# Fitting a minibinder to a plasmid stabilization protein

A binder at this site faces a mixed surface: hydrophobic side chains that shed water when covered, charged groups that are costly to bury without a partner, and loops whose backbone is open to hydrogen bonding. The target is a plasmid stabilization protein from Nitrobacteraceae, possibly a single domain of it, and the binder is an 86-residue helical miniprotein. All structures and outcomes here come from computation, with nothing measured in a laboratory.

Target sequence: MKVRWSQSSLAELEAIFSYIHERNSAAAAAVVARVERLTSILADFPLAGHVTDEPKVRVLAVVRYPFRIFYTVDEAADEVVILHVRHSAQDETS

Starting binder: MSRRRRRREVAREALEILKFLIKRLGPKRVFEILDRYLRRHGLAGPEKPTEDPDVVIILFSNIFLRLSDEDLERAARFARRAAAAA

Computed backbone of the complex, before any changes:
Amino acid sequence: MKVRWSQSSLAELEAIFSYIHERNSAAAAAVVARVERLTSILADFPLAGHVTDEPKVRVLAVVRYPFRIFYTVDEAADEVVILHVRHSAQDETS
Amino acid sequence: MSRRRRRREVAREALEILKFLIKRLGPKRVFEILDRYLRRHGLAGPEKPTEDPDVVIILFSNIFLRLSDEDLERAARFARRAAAAA
């Protein structure tokens, strides 16, 4: 499958990169590289994320980072469409 | 509140056990063990096999995040027993 990014998901990734880069350019690069790696995994394993309440929308957790990738699988087009890259909901960790 | 904290602790432990097992047994063997476990318990597993350790981590960590509290607790106990035997 090929991977396509929505305008929203690209803007969200850029915002995440810019926010981190102001503090640590190496960390910002690492986050982008991790997200790119995860989208390449979705090309091979489009069902890796779990279904959400929204029809046809799946979510994949970015392990060790507080981000989630929201996407849909368009089987007719043979595409995985990245819809959002967002911060995880705030945890109740103590 | 204690259930939510417990679930997070169990999930964190399961991820660390997964990493340990991959280093000890290799990603191919860990995939086989966990995929067999999920199938025996009627739980949805990965689409296809993989030998890439990074992919094994991503696939199974996301499966665990989806499990009910009860199924996650059971899977974590299984993983702990597998780690003790490795």

The binder meets the target through helix 1, helix 3 and the loop preceding helix 3. Each trial makes one mutation in the running best, initially the starting binder, and is compared with it.

## Trial 1: p.Arg66Val

For p.Arg66Val, the prediction is greatly reduced binding. Arg66, on binder helix 3, lies against target His50, and with valine the complex can no longer be modelled confidently. A short, branched side chain may suit this spot poorly, though the cause is uncertain.

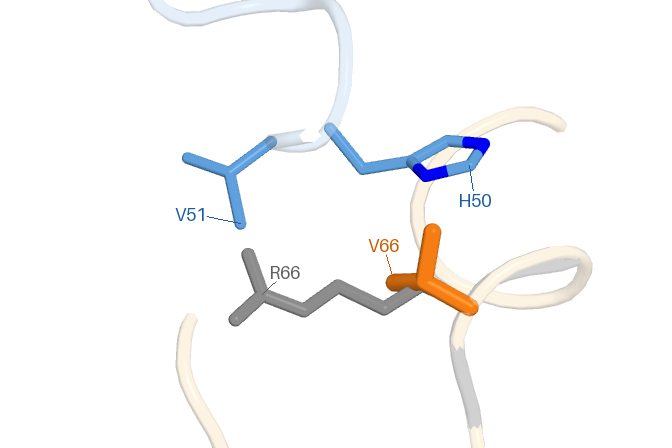
Mutation p.Arg66Val overlaid on the earlier pose near target His50 and Val51, with the old side chain gray, the new one orange and target residues blue. In every panel, a dashed line is a polar contact in that particular model; some don't hold up in repeat predictions, and the text doesn't count them.

## Trial 2: p.Glu47Leu

Think of p.Glu47Leu as a major downgrade to predicted binding. In the binder's loop, Glu47 rests against target Phe45 and Leu47 and hydrogen bonds to the latter's backbone. A leucine side chain cannot make that bond, which may be why the variant has no reliable placement.

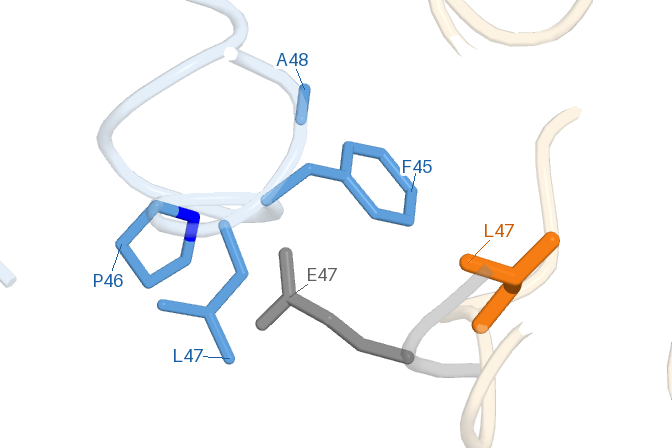
Mutation p.Glu47Leu beside target Phe45 and Leu47.

## Trial 3: p.Leu15Ile

What p.Leu15Ile produces is essentially unaltered predicted binding. On binder helix 1, Leu15 touches target Val63. Isoleucine loses that steady contact, and binder Lys19 stops packing against target Arg64, suggesting that both contacts are dispensable.

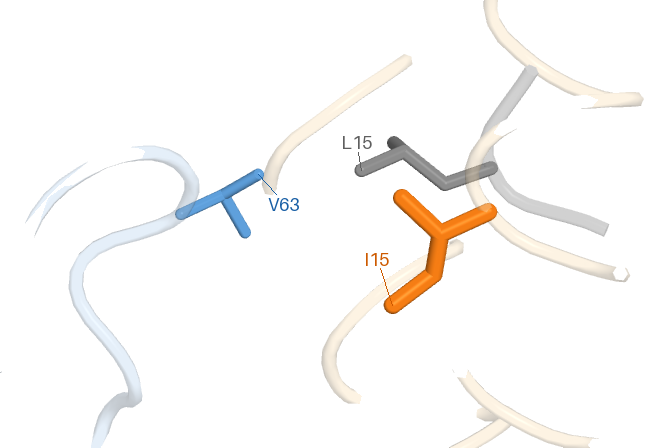
Mutation p.Leu15Ile beside target Val63.

## Trial 4: p.Arg4His

For modelled binding, p.Arg4His is of little consequence. Arg4 on binder helix 1 forms a salt bridge with target Glu92, while histidine finds no lasting partner. Water competes well for exposed charges, so the pair may contribute little.

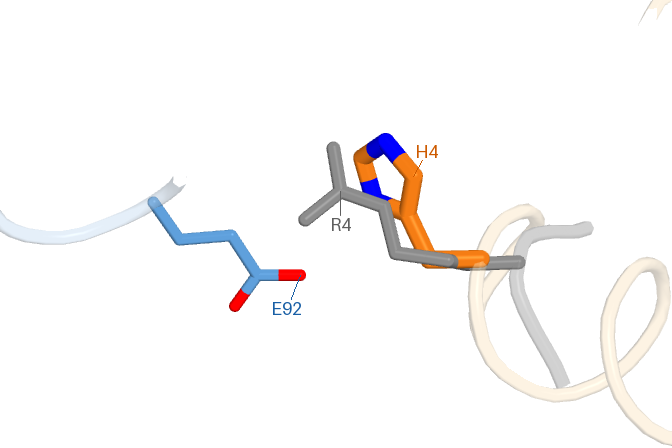
Mutation p.Arg4His beside target Glu92.

## Trial 5: p.Arg8Glu

With p.Arg8Glu, the predicted call is little change in binding. Arg8 on binder helix 1 contacts target Glu92 and hydrogen bonds to its backbone, and glutamate keeps neither interaction. This end of the helix again appears peripheral.

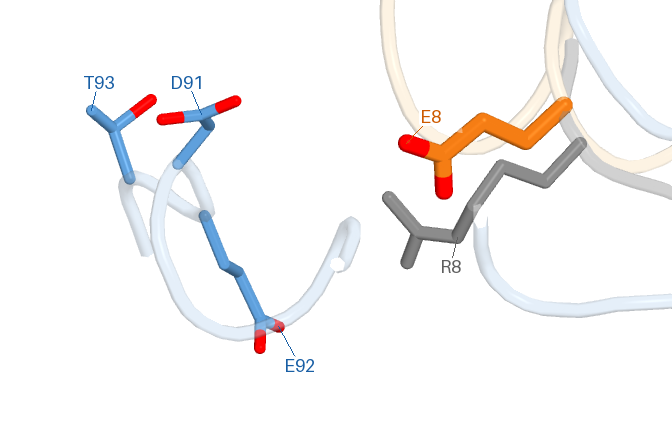
Mutation p.Arg8Glu near target Asp91, Glu92 and Thr93.

## Trial 6: p.Asn62Tyr

Regard p.Asn62Tyr as a severe setback for predicted binding. Asn62 on binder helix 3 sits against target Leu60 and hydrogen bonds to the backbone of target Ala61. Tyrosine leaves the docking uncertain, plausibly because its large ring cannot reproduce the small amide's geometry.

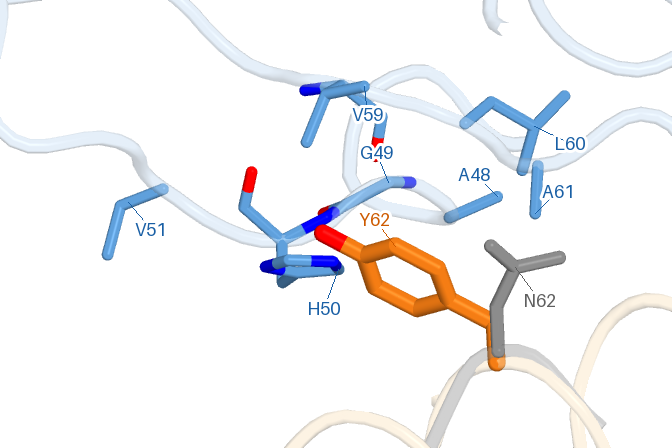
Mutation p.Asn62Tyr overlaid on the earlier pose near target His50, Leu60 and Ala61.

## Trial 7: p.Lys19Arg

What p.Lys19Arg yields is much the same computed binding. On binder helix 1, either residue leans against target Arg64, holding positive charge beside positive charge. Binder Asn62 gains contact with target Ala61 without evident benefit, and the starting binder remains the running best.

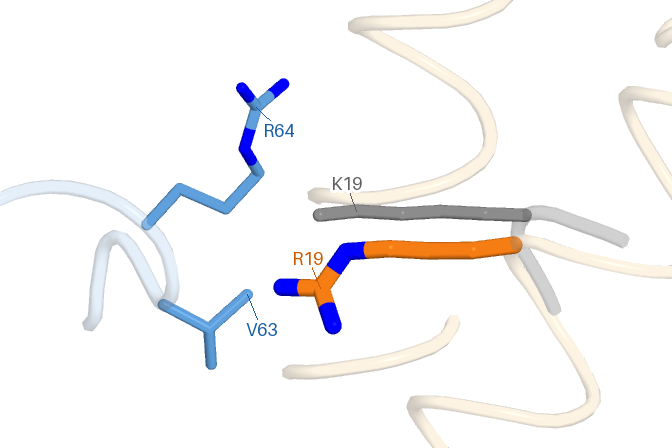
Mutation p.Lys19Arg near target Val63 and Arg64.

## Trial 8: p.Lys19Glu

For predicted binding, p.Lys19Glu is beneficial, and it joins the running best. Reversing the charge turns an unfavorable pairing with target Arg64 into a salt bridge. The gain could come from added attraction, relieved repulsion or both.

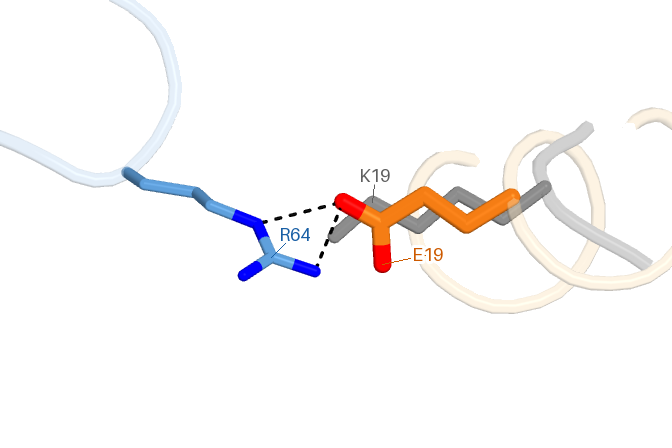
Mutation p.Lys19Glu beside target Arg64.

## Trial 9: p.Ile58Val

For p.Ile58Val, the prediction is enhanced binding, and the mutation is carried forward. Ile58 on binder helix 3 contacts target Leu38, Leu60 and Val63. Valine, one carbon smaller, keeps the leucines and trades Val63 for target Ile41, so it may settle more comfortably into this hydrophobic patch.

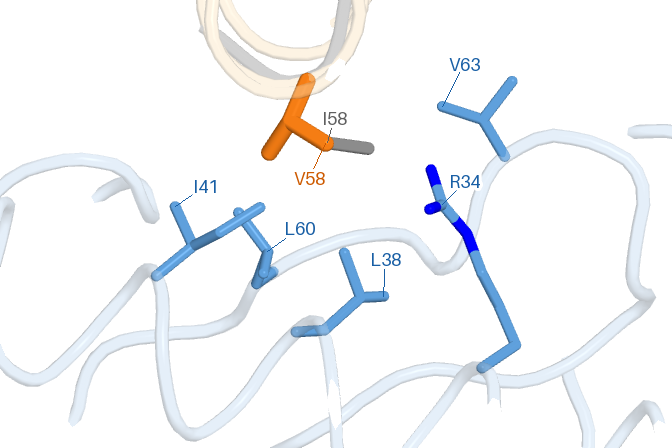
Mutation p.Ile58Val among target Leu38, Ile41, Leu60 and Val63.

## Trial 10: p.Arg66Gly

Think of p.Arg66Gly as neutral for predicted binding. Glycine only grazes target His50, where arginine makes fuller contact, so that packing seems unnecessary here. The contacts do not explain why valine fares so much worse, and the two mutations are made in different backgrounds.

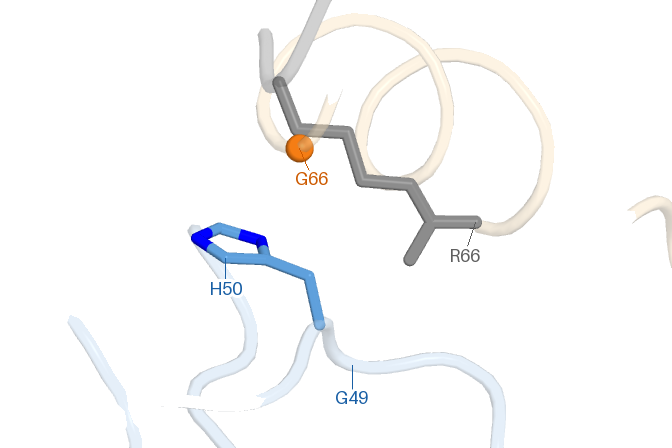
Mutation p.Arg66Gly near target Gly49 and His50.

## Trial 11: p.Glu47Gln

What p.Glu47Gln produces is weaker predicted binding. Glutamine loses glutamate's hold on target Phe45 and Leu47, and binder Lys48 loses its packing and salt bridge with target Asp44. Since the shapes are similar, the charged carboxylate probably matters, perhaps as the better acceptor for a backbone hydrogen bond.

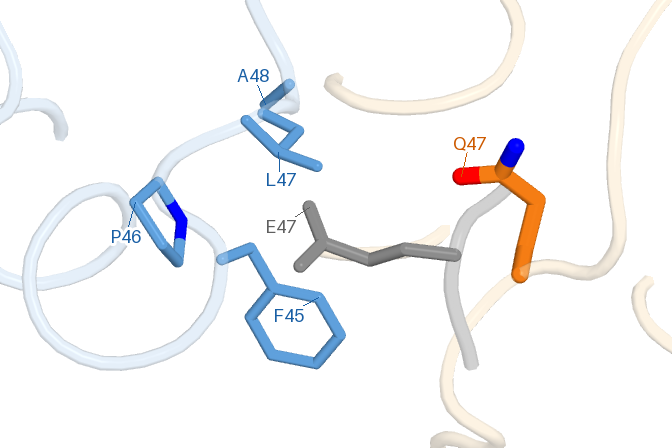
Mutation p.Glu47Gln beside target Phe45 and Leu47.

## Trial 12: p.Asn62Met

For modelled binding, p.Asn62Met is very harmful. Asparagine fits against target Leu60 and Ala61, whereas methionine gives no dependable bound structure. With a flexible chain failing as tyrosine's ring does, the likely requirement is a compact polar group that bonds to the Ala61 backbone.

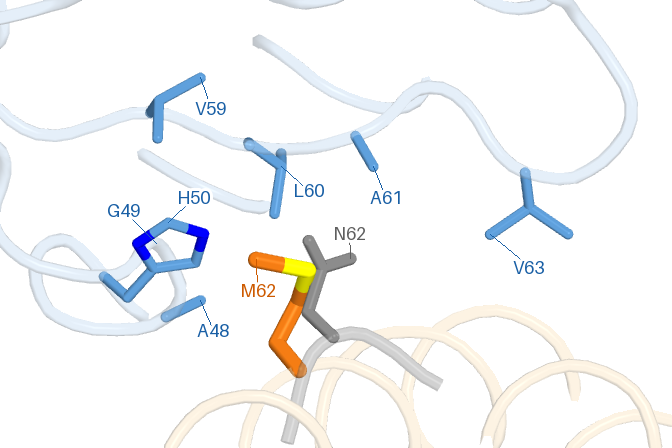
Mutation p.Asn62Met near target His50, Leu60 and Ala61.

## Trial 13: p.Val55Trp

With p.Val55Trp, the predicted call is much weaker binding. Val55 on binder helix 3 nestles against target Ile41 and Phe45, and the tryptophan variant cannot be placed with confidence. Its indole is presumably too bulky for the space.

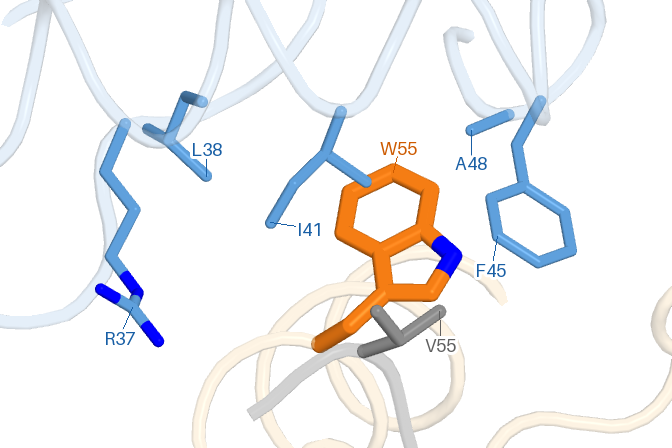
Mutation p.Val55Trp among target Leu38, Ile41 and Phe45.

## Trial 14: p.Ile57Phe

Count p.Ile57Phe as an upgrade to predicted binding, retained in the running best. Ile57 on binder helix 3 has no consistent target contact, but phenylalanine reaches target Val63. The longer aromatic side chain probably covers hydrophobic surface that isoleucine leaves open.

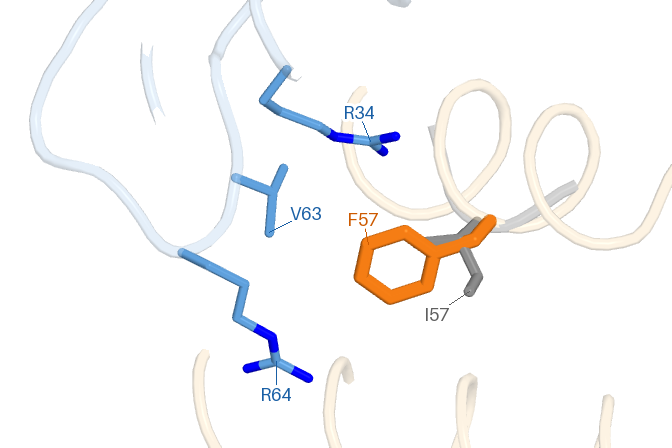
Mutation p.Ile57Phe near target Arg34, Val63 and Arg64.

## Trial 15: p.Glu19Gln

What p.Glu19Gln gives is roughly unchanged computed binding, so Glu19 stays. Glutamine gives up the salt bridge to target Arg64 at no clear cost. This suggests that the earlier gain comes mainly from removing the positive charge shared by lysine and arginine.

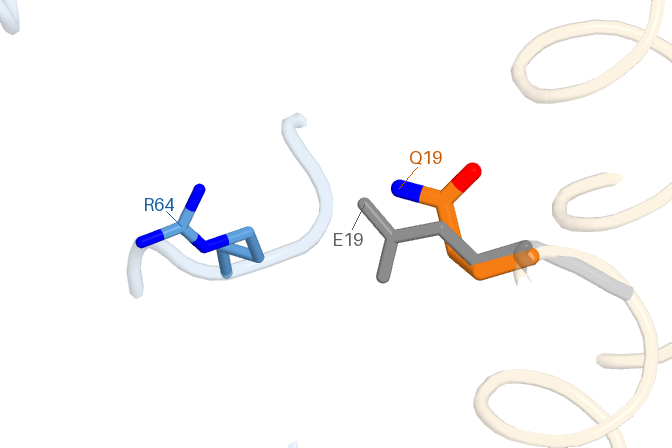
Mutation p.Glu19Gln beside target Arg64.

## Trial 16: p.Val58Ile

For predicted binding, p.Val58Ile is detrimental. The restored isoleucine keeps target Leu38 and Leu60 but touches target Arg34 in place of Ile41. Valine is thus preferred with or without binder Phe57, each time alongside contact with target Ile41.

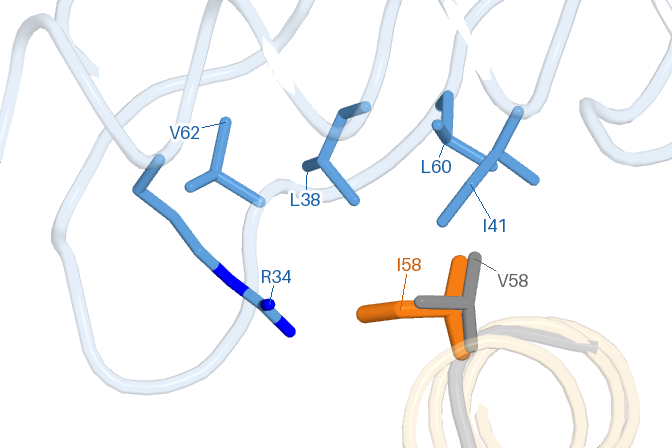
Mutation p.Val58Ile among target Arg34, Leu38, Ile41 and Leu60.

## Trial 17: p.Glu47Met

For p.Glu47Met, the prediction is reduced binding. Methionine keeps none of glutamate's contacts with target Phe45 and Leu47, and the salt bridge from binder Lys48 to target Asp44 disappears again. Hydrophobicity seems a poor substitute for the backbone hydrogen bond.

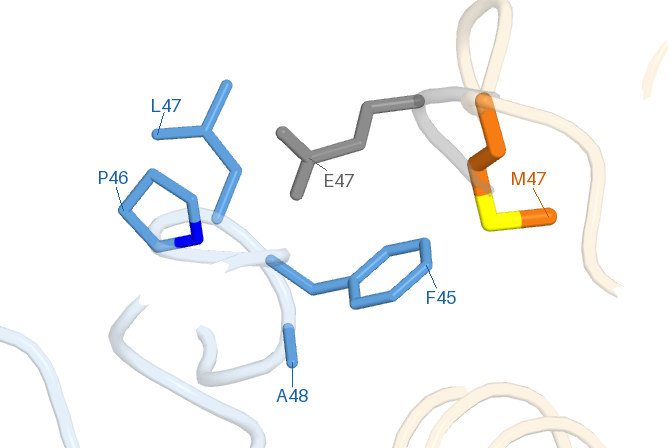
Mutation p.Glu47Met beside target Phe45 and Leu47.

## Trial 18: p.Glu47Arg

Think of p.Glu47Arg as a downgrade to modelled binding. Arginine still touches target Leu47 but loses the backbone bond and the contact with target Phe45, while binder Lys48 loses its bridge to target Asp44. Glutamate may therefore also help position its neighbor in the loop.

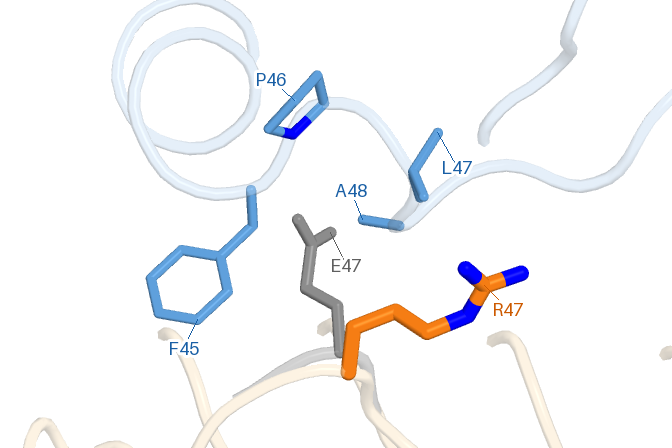
Mutation p.Glu47Arg beside target Phe45 and Leu47.

## Trial 19: p.Asp52His

What p.Asp52His produces is far weaker predicted binding. In the binder's loop, Asp52 forms a salt bridge with target Arg37, where histidine manages only a hydrogen bond. Binder Lys48 and Asp54 also lose their bridges to target Asp44 and Arg34, respectively, and binder Asn62 stops packing against target Ala61. The disturbance appears to spread across the interface.

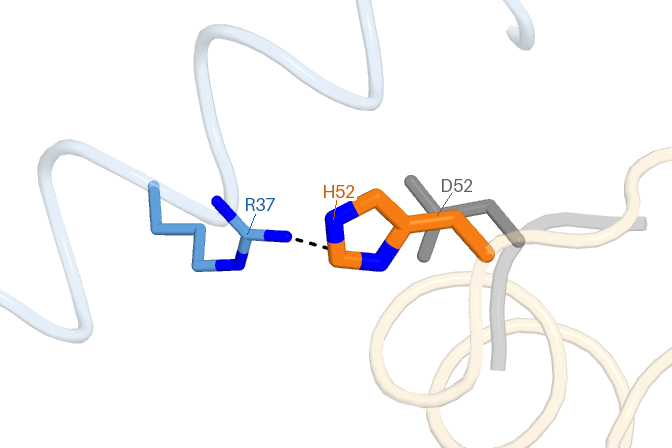
Mutation p.Asp52His beside target Arg37.

## The design carrying p.Lys19Glu, p.Ile57Phe and p.Ile58Val

The best design overall combines these three mutations. Its predicted binding is far better than the starting binder's, and its interface is modelled with confidence.

Final binder: MSRRRRRREVAREALEILEFLIKRLGPKRVFEILDRYLRRHGLAGPEKPTEDPDVVFVLFSNIFLRLSDEDLERAARFARRAAAAA

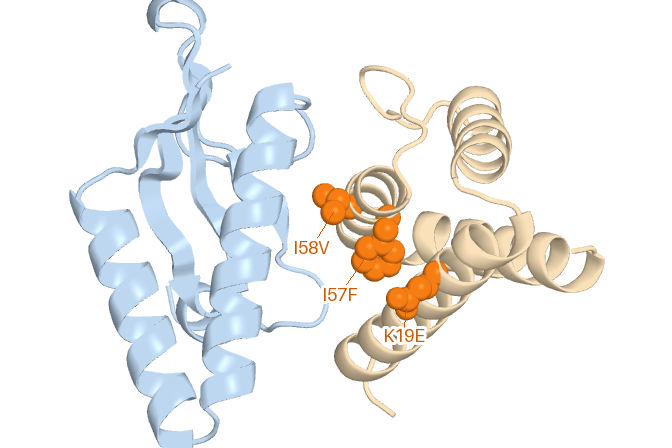
The final complex, with the target pale blue, the binder pale orange and side chains that differ from the start as orange spheres.

## What this target wants from a binder

The predictions favor carefully sized hydrophobic side chains on binder helix 3: valines at 55 and 58 against the target patch of Leu38, Ile41, Phe45 and Leu60, and phenylalanine at 57 reaching target Val63. Tryptophan at 55 and even isoleucine at 58 are disfavored.

Around that core, they favor binder Glu47 and Asn62 for hydrogen bonds to the target backbone, and binder Asp52 as a negative partner for target Arg37. Every replacement tried at these positions lowers predicted binding. Binder Lys48, Thr50, Asp54 and Leu59 also contact the target, but their individual contributions are untested.

At binder position 19, the predictions favor an acidic or neutral polar residue over a positive one beside target Arg64. Binder positions 4, 8 and 15 tolerate the mutations tried, while position 66 calls for caution, accepting glycine in one background and rejecting valine in another.